Engineer: The target is a DUF3781 domain-containing protein from the Terrabacteria group: MNIGDFLNRKLWENDMMSDRVILIDNIDEIHTTEMGADRIRRNLKLENVDVVEYCKDKIMDENCHIYRQGKNWYCEIDSVKITVNYYSYTIITAHIIK

The starting antibody Fv, with each chain numbered sequentially, is: VH: QVQLVQSGAEVKKPGSSVKVSCKASGYAIDYFLISWVRQAPGQGLEYLGIIAIYDGDANYNEKFKGRVTITADKSTSTAYMELSSLRSEDTAVYYCARVQLPFGDITANLAVWGQGTMVTVSS VL: DVVMTQSPLSLPVTLGQPASISCRSSQSLDPNSGSSGLYWFQQRPGQSPRRLIYKFSNRSSGVPDRFSGSGSGTDFTLKISRVEAEDVGVYYCMQSNDDSVTFGQGTKLEIK

Modelled complex:
């Protein structure tokens, strides 16, 4: 088995196991825009907080439910829903779920 | 943050074996792919192989197949590389490096590296 | 196997000036294949390698934008737009495909 076949097999195994694993494996790529950060801060009622680090901490929490649908990751924990673009890892939005 | 911490330097005689460890820490460790690369003094880098910590499944550079054995201990999040029948030309710094498989990158992309382990083979 | 050839092997540069390092592959590399890639690494004195560029032209997280990768086919270039003292070290190109992982011999960047 060449290395390409080996890596493809491991990628497929990871995909079938958890959307969570893929997103967390790329957690350091997560970012947002200045305006996005301001909007998320307002939506989540956060003060004096690095919004990107706050969202990363929530996503990395073992109780966070992470799933992919369409072009986005959806991350739900503690009545918070964080939406991350699947291809760019941009935090599109975050809000409190009612 | 992902970190790879390797075992200390070793001095070995020709014909013996060496086993280098690489302990992974961080998140999602169970799904780590760990590669091994070596660097002889004054020379380039040479790929040895890769292992999945999750299941212990390994793939080898054909050049080293038969002399190199790569293993993992999932319970300690540690990968091992053992090189047998050592010769003076095996003197090198041995690195472990993590491969990440983001969408569109199914390669030995060596995203994060350990600090290296010097192995000296001399009479 | 794909042979990677770097030039120059030694590159003395004045602080603040640009630097350019060439890497040639013995086979064409396909940028449209997910299983083919071209990478650049920096190894500072006494340190392990650090990935600068992945998949031909993408900067790794935390790499300053004065570093850029370019090229196609068999000819690839790492450019540093303005060399800083911290850039001293050895730079390696690497290719990964389905069959092999191979490195260039390295380019030592020094401040003159």
């Amino acid at each position: 088995m060449n290395i390409g076949d080996f890596l493809n097999r491991k990628l497929w195994e990871n995909d079938m196991m958890s959307d969570r694993v893929i997103l967390i494996d790329n957690i350091d790529e997560i970012h947002t825009t200045e305006m996005g950060a301001d909007r998320i801060r307002r939506n989540l009622k956060l003060e004096n907080v690095d919004v990107v680090e706050y969202c990363k901490d929530k996503i990395m929490d073992e109780n966070c439910h992470i799933y992919r649908q369409g072009k986005n990751w959806y991350c739900e924990i503690d009545s918070v829903k964080i939406t991350v673009n699947y291809y760019s890892y941009t935090i599109i939005t975050a809000h409190i779920i009612k | 943050q992902v970190q790879l911490v390797q075992s200390g330097a070793e001095v070995k005689k020709p014909g013996s074996s060496v086993k280098v460890s690489c302990k992974a820490s961080g998140y999602a460790i169970d799904y780590f792919l760990i590669s091994w690369v070596r660097q002889a003094p004054g020379q380039g880098l040479e790929y040895l192989g890769i292992i999945a910590i999750y299941d212990g499944d390994a793939n080898y550079n054909e050049k080293f197949k038969g002399r190199v054995t790569i293993t993992a201990d999932k319970s300690t999040s540690t990968a091992y590389m053992e090189l047998s029948s050592l010769r003076s030309e095996d003197t090198a710094v041995y690195y472990c490096a993590r491969v990440q498989l983001p969408f569109g990158d199914i390669t030995a992309n060596l995203a994060v590296w350990g600090q290296g382990t010097m192995v000296t083979v001399s009479s | 196997d794909v042979v990677m050839t770097q030039s120059p092997l030694s590159l003395p540069v004045t602080l603040g000036q640009p630097a350019s390092i060439s890497c040639r592959s013995s086979q064409s590399l396909d940028p449209n294949s997910g299983s083919s890639g071209l990478y650049w690494f920096q190894q500072r004195p006494g340190q392990s390698p650090r990935r600068l560029i992945y998949k031909f032209s993408n900067r790794s997280s935390g790499v300053p934008d004065r570093f850029s990768g370019s090229g196609s086919g068999t000819d690839f270039t790492l450019k540093i737009s303005r060399v800083e003292a911290e850039d001293v070290g050895v730079y390696y190109c690497m290719q990964s495909n389905d069959d092999s992982v191979t490195f260039g011999q390295g380019t030592k960047l020094e401040i003159k």

Analyst: All structures and binding effects here are computed predictions, not laboratory measurements.

Engineer: VH Y54 has no steady contact, while VH I106 touches target L7, N8 and L11. True or false: VH Y54K+I106T weakens binding.

Analyst: False, predicted binding strengthens, making this the template. Lysine reaches target N14, and threonine keeps L7 and N8. Either swap could be responsible.

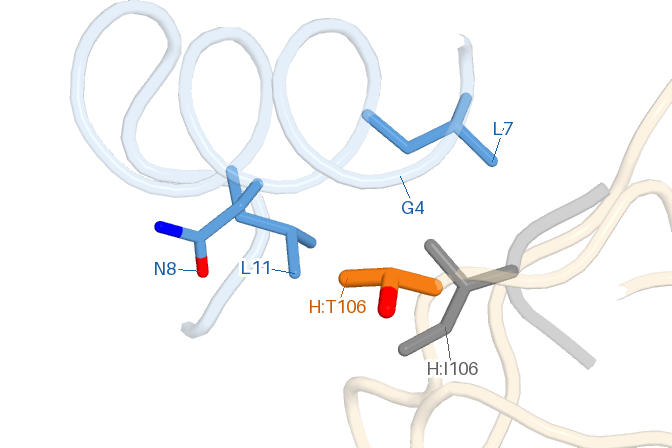
VH I106T beside target L7, N8 and L11, with the old side chain gray, the new orange and target residues blue. In every panel, a dashed line is a polar contact in that particular model; a bond that most other predictions lack is treated as absent in the text.

Engineer: VH P102 touches target Y89, VH A108 grazes I3 and L7, and VL D98 makes backbone bonds to I3 and G4. How does VH P102R+A108V + VL D98N affect the favourability of binding?

Analyst: It rises sharply in the prediction, and this becomes the template. Arginine keeps target Y89 and adds a salt bridge to E29. That seems the likeliest cause, since the other swaps add no contacts of their own.

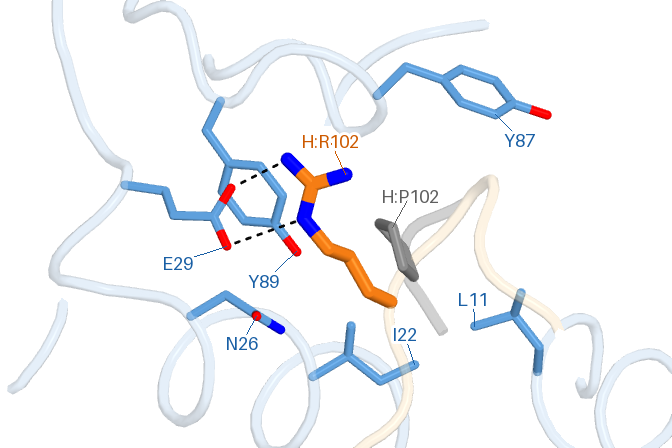
VH P102R beside target E29 and Y89.

Engineer: VH A28 touches target M17, VH D57 pairs with K10, and VH F103 nestles among L11, W12, I22, R68, W73, Y86 and Y87. Which way, if any, does VH A28G+D57E+F103P move binding?

Analyst: Steeply downward, as modelled. Glutamate pairs with target R9 and K10, but glycine loses M17 and proline keeps only Y86. Emptying that largely hydrophobic pocket probably costs most.

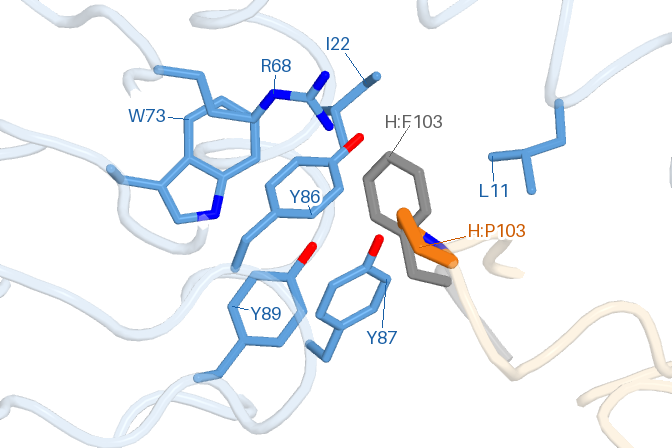
VH F103P beside target L11, W73 and Y86.

Engineer: VH R102 pairs with target E29, VL S61 hydrogen-bonds to D28, and VL S100 grazes I3. Is VH R102E + VL S61R+S100R predicted to bind more strongly?

Analyst: No, it appears far weaker. VL R61 contacts target D28 and E29, but the VH salt bridge disappears. Acidic E29 plausibly repels the new glutamate.

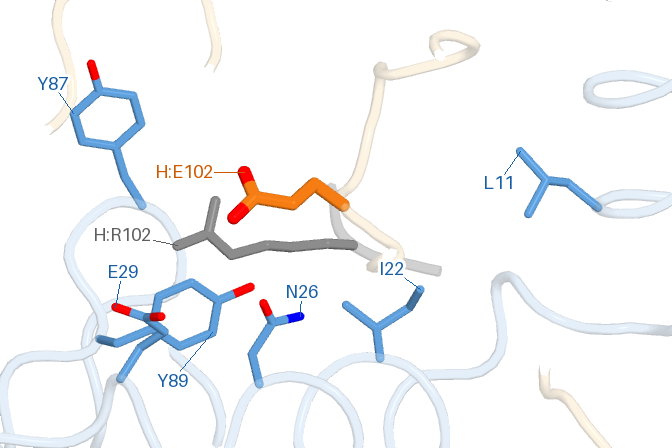
VH R102E beside target E29 and Y89.

Engineer: VH L101 lies against target L7, K10, L11 and I22, VH R102 pairs with E29, and VL N98 bonds to I3's backbone. Is binding preserved with VH L101V+R102Y + VL N98D?

Analyst: No, predicted binding is greatly reduced. Valine keeps target L11 and gains M17 but loses the other three, while tyrosine keeps Y89 without the salt bridge. Both losses may matter.

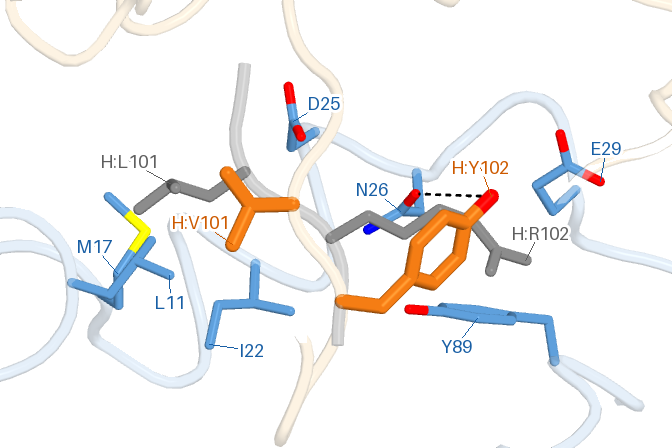
VH L101V+R102Y beside target L11, E29 and Y89.

Engineer: VH Y27 touches target M17 and R20, VH F103 fills the pocket, and VL N98 bonds to I3. Would VH Y27W+F103W + VL N98H help or hurt?

Analyst: Hurt, by the prediction. VH W27 shifts toward target V21 and I24, VH W103 keeps most pocket contacts and bonds to D19, and histidine bonds to N2 and D5. These contacts don't explain the decline.

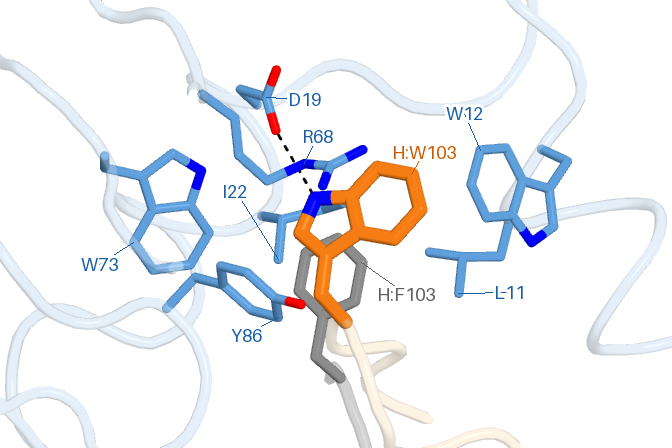
VH F103W beside target W12, D19 and W73.

Engineer: VH A111 has no stable partner, and VL D99 skims target N2 and I3. True or false: VH A111S + VL D99Y weakens binding.

Analyst: False; predicted binding barely shifts, so the template stays. Serine remains out of contact, and tyrosine rests on target N2, apparently adding little.

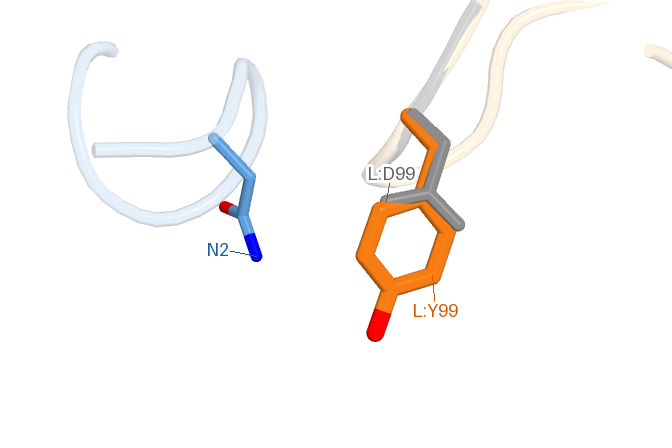
VL D99Y beside target N2.

Engineer: VH K54 now pairs with target E13 and D15, VH L101 touches L11 and I22, and VH R102 pairs with E29. How does VH K54Y+L101V+R102E affect the favourability of binding?

Analyst: Computed favourability drops sharply. Tyrosine meets target M16, valine loses I22, and all three salt bridges vanish. These acidic patches seem to prefer positive partners.

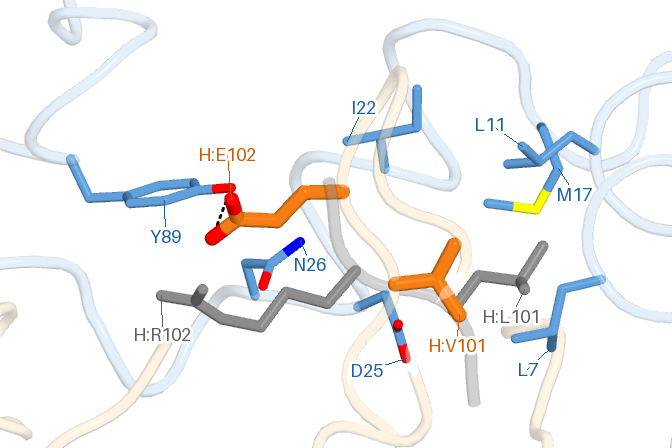
VH L101V+R102E beside target L11, I22 and Y89.

Engineer: VH A28 touches target M17, VH R102 pairs with E29, and VH T106 meets G4 and N8. Where does VH A28E+R102W+T106M move binding?

Analyst: Far downward in the prediction. Glutamate touches target V21, tryptophan Y87 and Y89, and methionine L7, N8 and L11. The extra packing apparently cannot replace the charge pair.

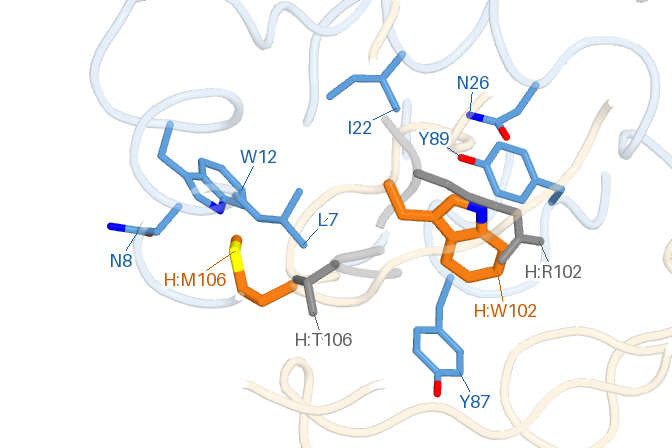
VH R102W+T106M beside target L7, N8, Y87 and Y89.

Engineer: VH Y31 hydrogen-bonds to target D15, VH A52 touches K10, and VH R102 pairs with E29. Is VH Y31F+A52F+R102Y predicted to bind more strongly?

Analyst: No, it appears weaker. VH F52 adds target N14 and M16, but the bonds to D15 and E29 go. The binder also shifts position, which blurs the cause.

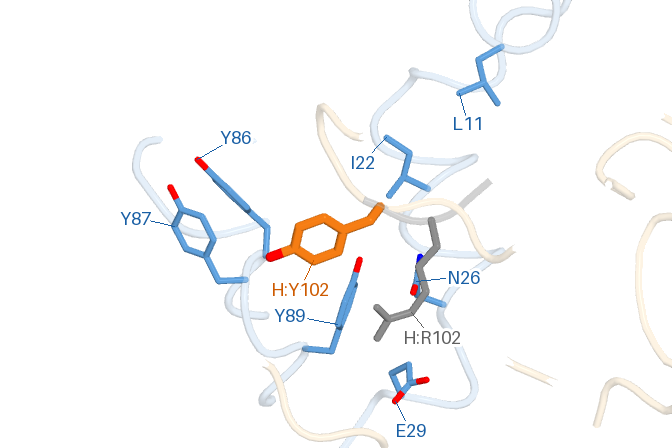
VH R102Y beside target E29 and Y89.

Engineer: VH L101 contacts target L7, K10, L11 and I22, and VL N98 bonds to I3. Is binding preserved with just VH L101V + VL N98D?

Analyst: No, predicted binding is reduced. Aspartate keeps the backbone bond, but valine loses target K10 and I22, perhaps being too short. The larger drop when VH R102Y accompanies this pair supports a role for the arginine.

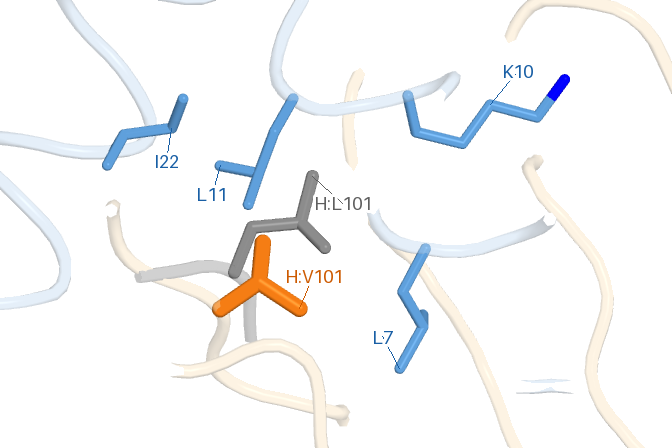
VH L101V beside target L7, K10, L11 and I22.

Engineer: VH N59 contacts target M1, I3 and F6, VH R102 pairs with E29, and VL S100 grazes I3. Would VH N59S+R102K + VL S100T help or hurt?

Analyst: Neither, really, as modelled, and the template stays. Serine keeps target M1 and F6, and lysine keeps the E29 bridge, suggesting either positive side chain serves.

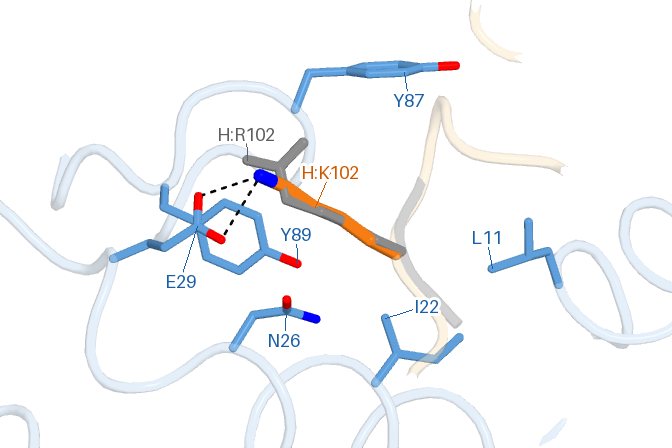
VH R102K beside target N26, E29 and Y89.

Engineer: VH D57 and R102 pair with target K10 and E29, and VH F103 occupies the pocket. True or false: VH D57N+R102S+F103N weakens binding.

Analyst: True, it is predicted to be much weaker. Both bridges go, and VH N103 contacts only target Y86. Small, neutral polar residues likely supply neither the charge nor the bulk needed.

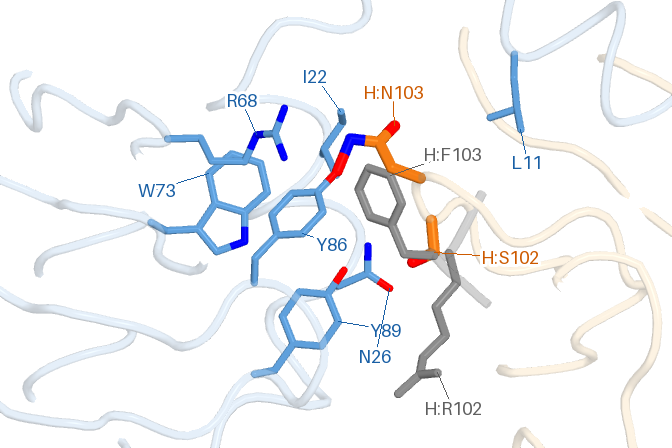
VH R102S+F103N beside target W73, Y86 and Y89.

Engineer: VH Y31 contacts target D15, M17 and S18, while VH G104 brushes L11 and Y87. How does VH Y31Q+G104L affect the favourability of binding?

Analyst: It falls steeply in the model. Glutamine moves to target N14, and leucine leans on Y87. Lost aromatic packing or a loop that needs glycine's flexibility could explain it.

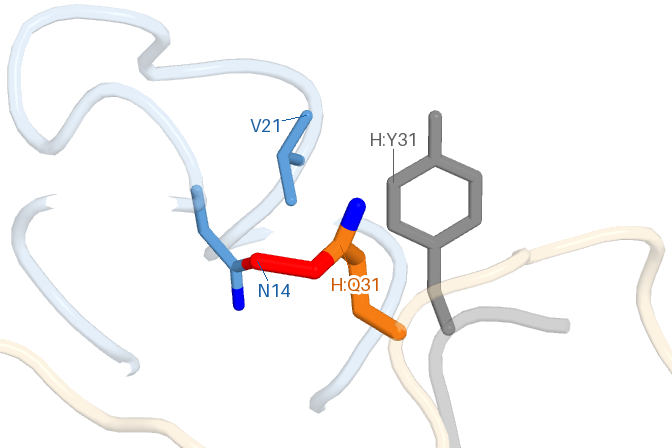
VH Y31Q beside target N14 and V21, with the old binder overlaid on the new pose.

Engineer: VH Y27 contacts target M17 and R20, VH T106 meets G4 and N8, and VL N98 bonds to I3. Which way does VH Y27E+T106Q + VL N98M move binding?

Analyst: Predicted binding stays put, as does the template. Glutamate pairs with target R20, glutamine keeps G4 and N8, and methionine retains the backbone bond, so the replacements seem adequate.

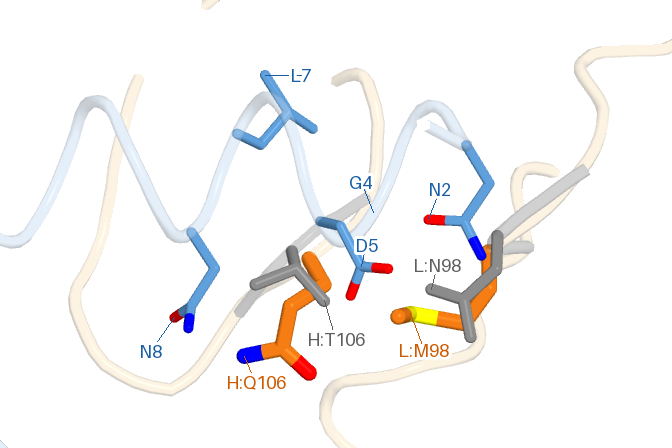
VH T106Q + VL N98M beside target N2, G4 and N8.

Engineer: VH K54 pairs with target E13 and D15, VH D57 pairs with K10, and VH F103 fills the pocket. Is VH K54R+D57E+F103P predicted to bind more strongly?

Analyst: No, it appears far weaker. Arginine loses target D15, glutamate adds R9, and proline again keeps only Y86. The vacated pocket is the likely cause, though VH F103P never appears without D57E.

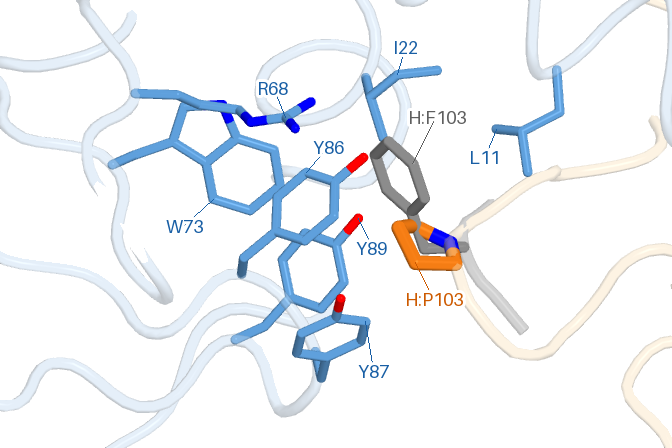
VH F103P beside target I22, W73 and Y86.

Engineer: VH L101, R102 and F103 together contact target L11, I22, E29 and the pocket's aromatics. Is binding preserved with VH L101V+R102P+F103Y?

Analyst: No, computed binding is greatly reduced. Valine keeps only target L11, proline loses E29, and tyrosine touches just R68 and Y86. The altered loop may no longer seat its ring.

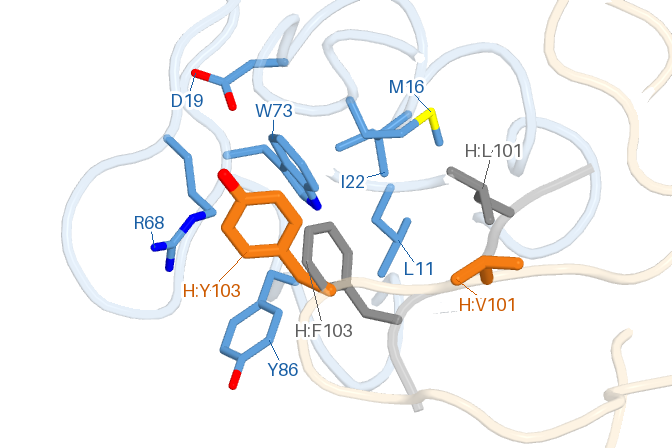
VH L101V+F103Y beside target L11, R68 and Y86.

Engineer: VH A28 touches target M17, VH I29 has no lasting contact, and VL D99 skims target N2 and I3. Would VH A28G+I29A + VL D99Y help or hurt?

Analyst: Help, by the prediction, and this becomes the template. Tyrosine rests on target N2, and VH F32 gains V21. Since the earlier VL D99Y variant is neutral, the smaller VH residues may let their loop settle better, though they hardly contact the target.

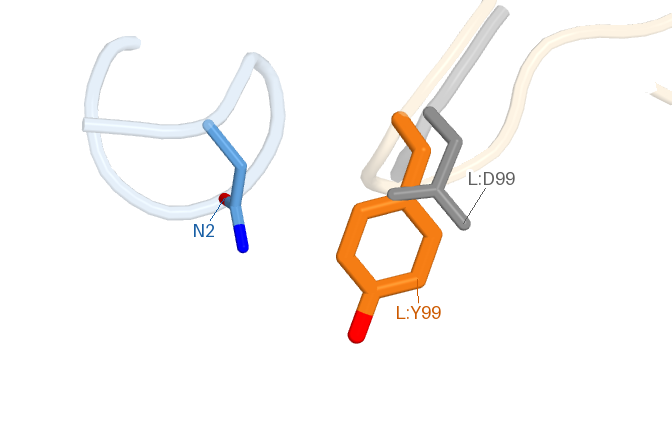
VL D99Y beside target N2.

Engineer: Which design is best overall?

Analyst: This last template, predicted to bind far better than the start. It carries VH A28G+I29A+Y54K+P102R+I106T+A108V and VL D98N+D99Y: VH: QVQLVQSGAEVKKPGSSVKVSCKASGYGADYFLISWVRQAPGQGLEYLGIIAIKDGDANYNEKFKGRVTITADKSTSTAYMELSSLRSEDTAVYYCARVQLRFGDTTVNLAVWGQGTMVTVSS VL: DVVMTQSPLSLPVTLGQPASISCRSSQSLDPNSGSSGLYWFQQRPGQSPRRLIYKFSNRSSGVPDRFSGSGSGTDFTLKISRVEAEDVGVYYCMQSNNYSVTFGQGTKLEIK

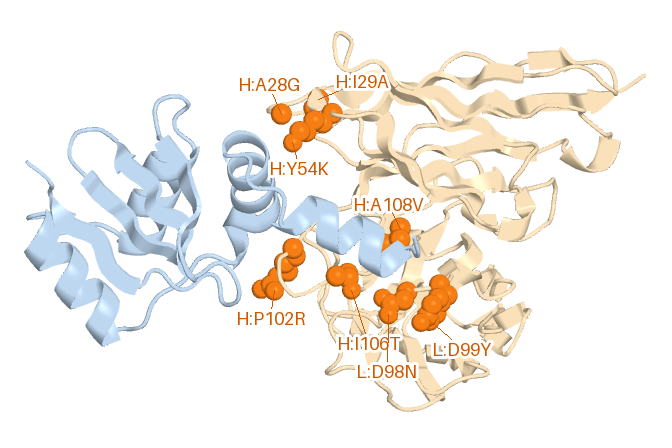
The final complex, with the target pale blue, the binder pale orange and changed side chains as orange spheres.

Engineer: What does this target want from a binder?

Analyst: The swaps come in groups, so individual roles are inferred. In CDR-H3, the predictions favor leucine at VH 101 against target L11 and I22, arginine or lysine at VH 102 facing E29, and phenylalanine at VH 103 in the pocket around W12, W73 and Y86. Around that core, they favor VH Y31 against target M17, VH K54 by E13 and D15, VH D57 by K10, and small residues at VH 28 and 29. VL 98 bonds through its backbone, so its side chain seems less constrained.

They disfavor neutral or acidic residues at VH 102, shortening VH 101, emptying the pocket, and replacing VH Y31 and G104 together.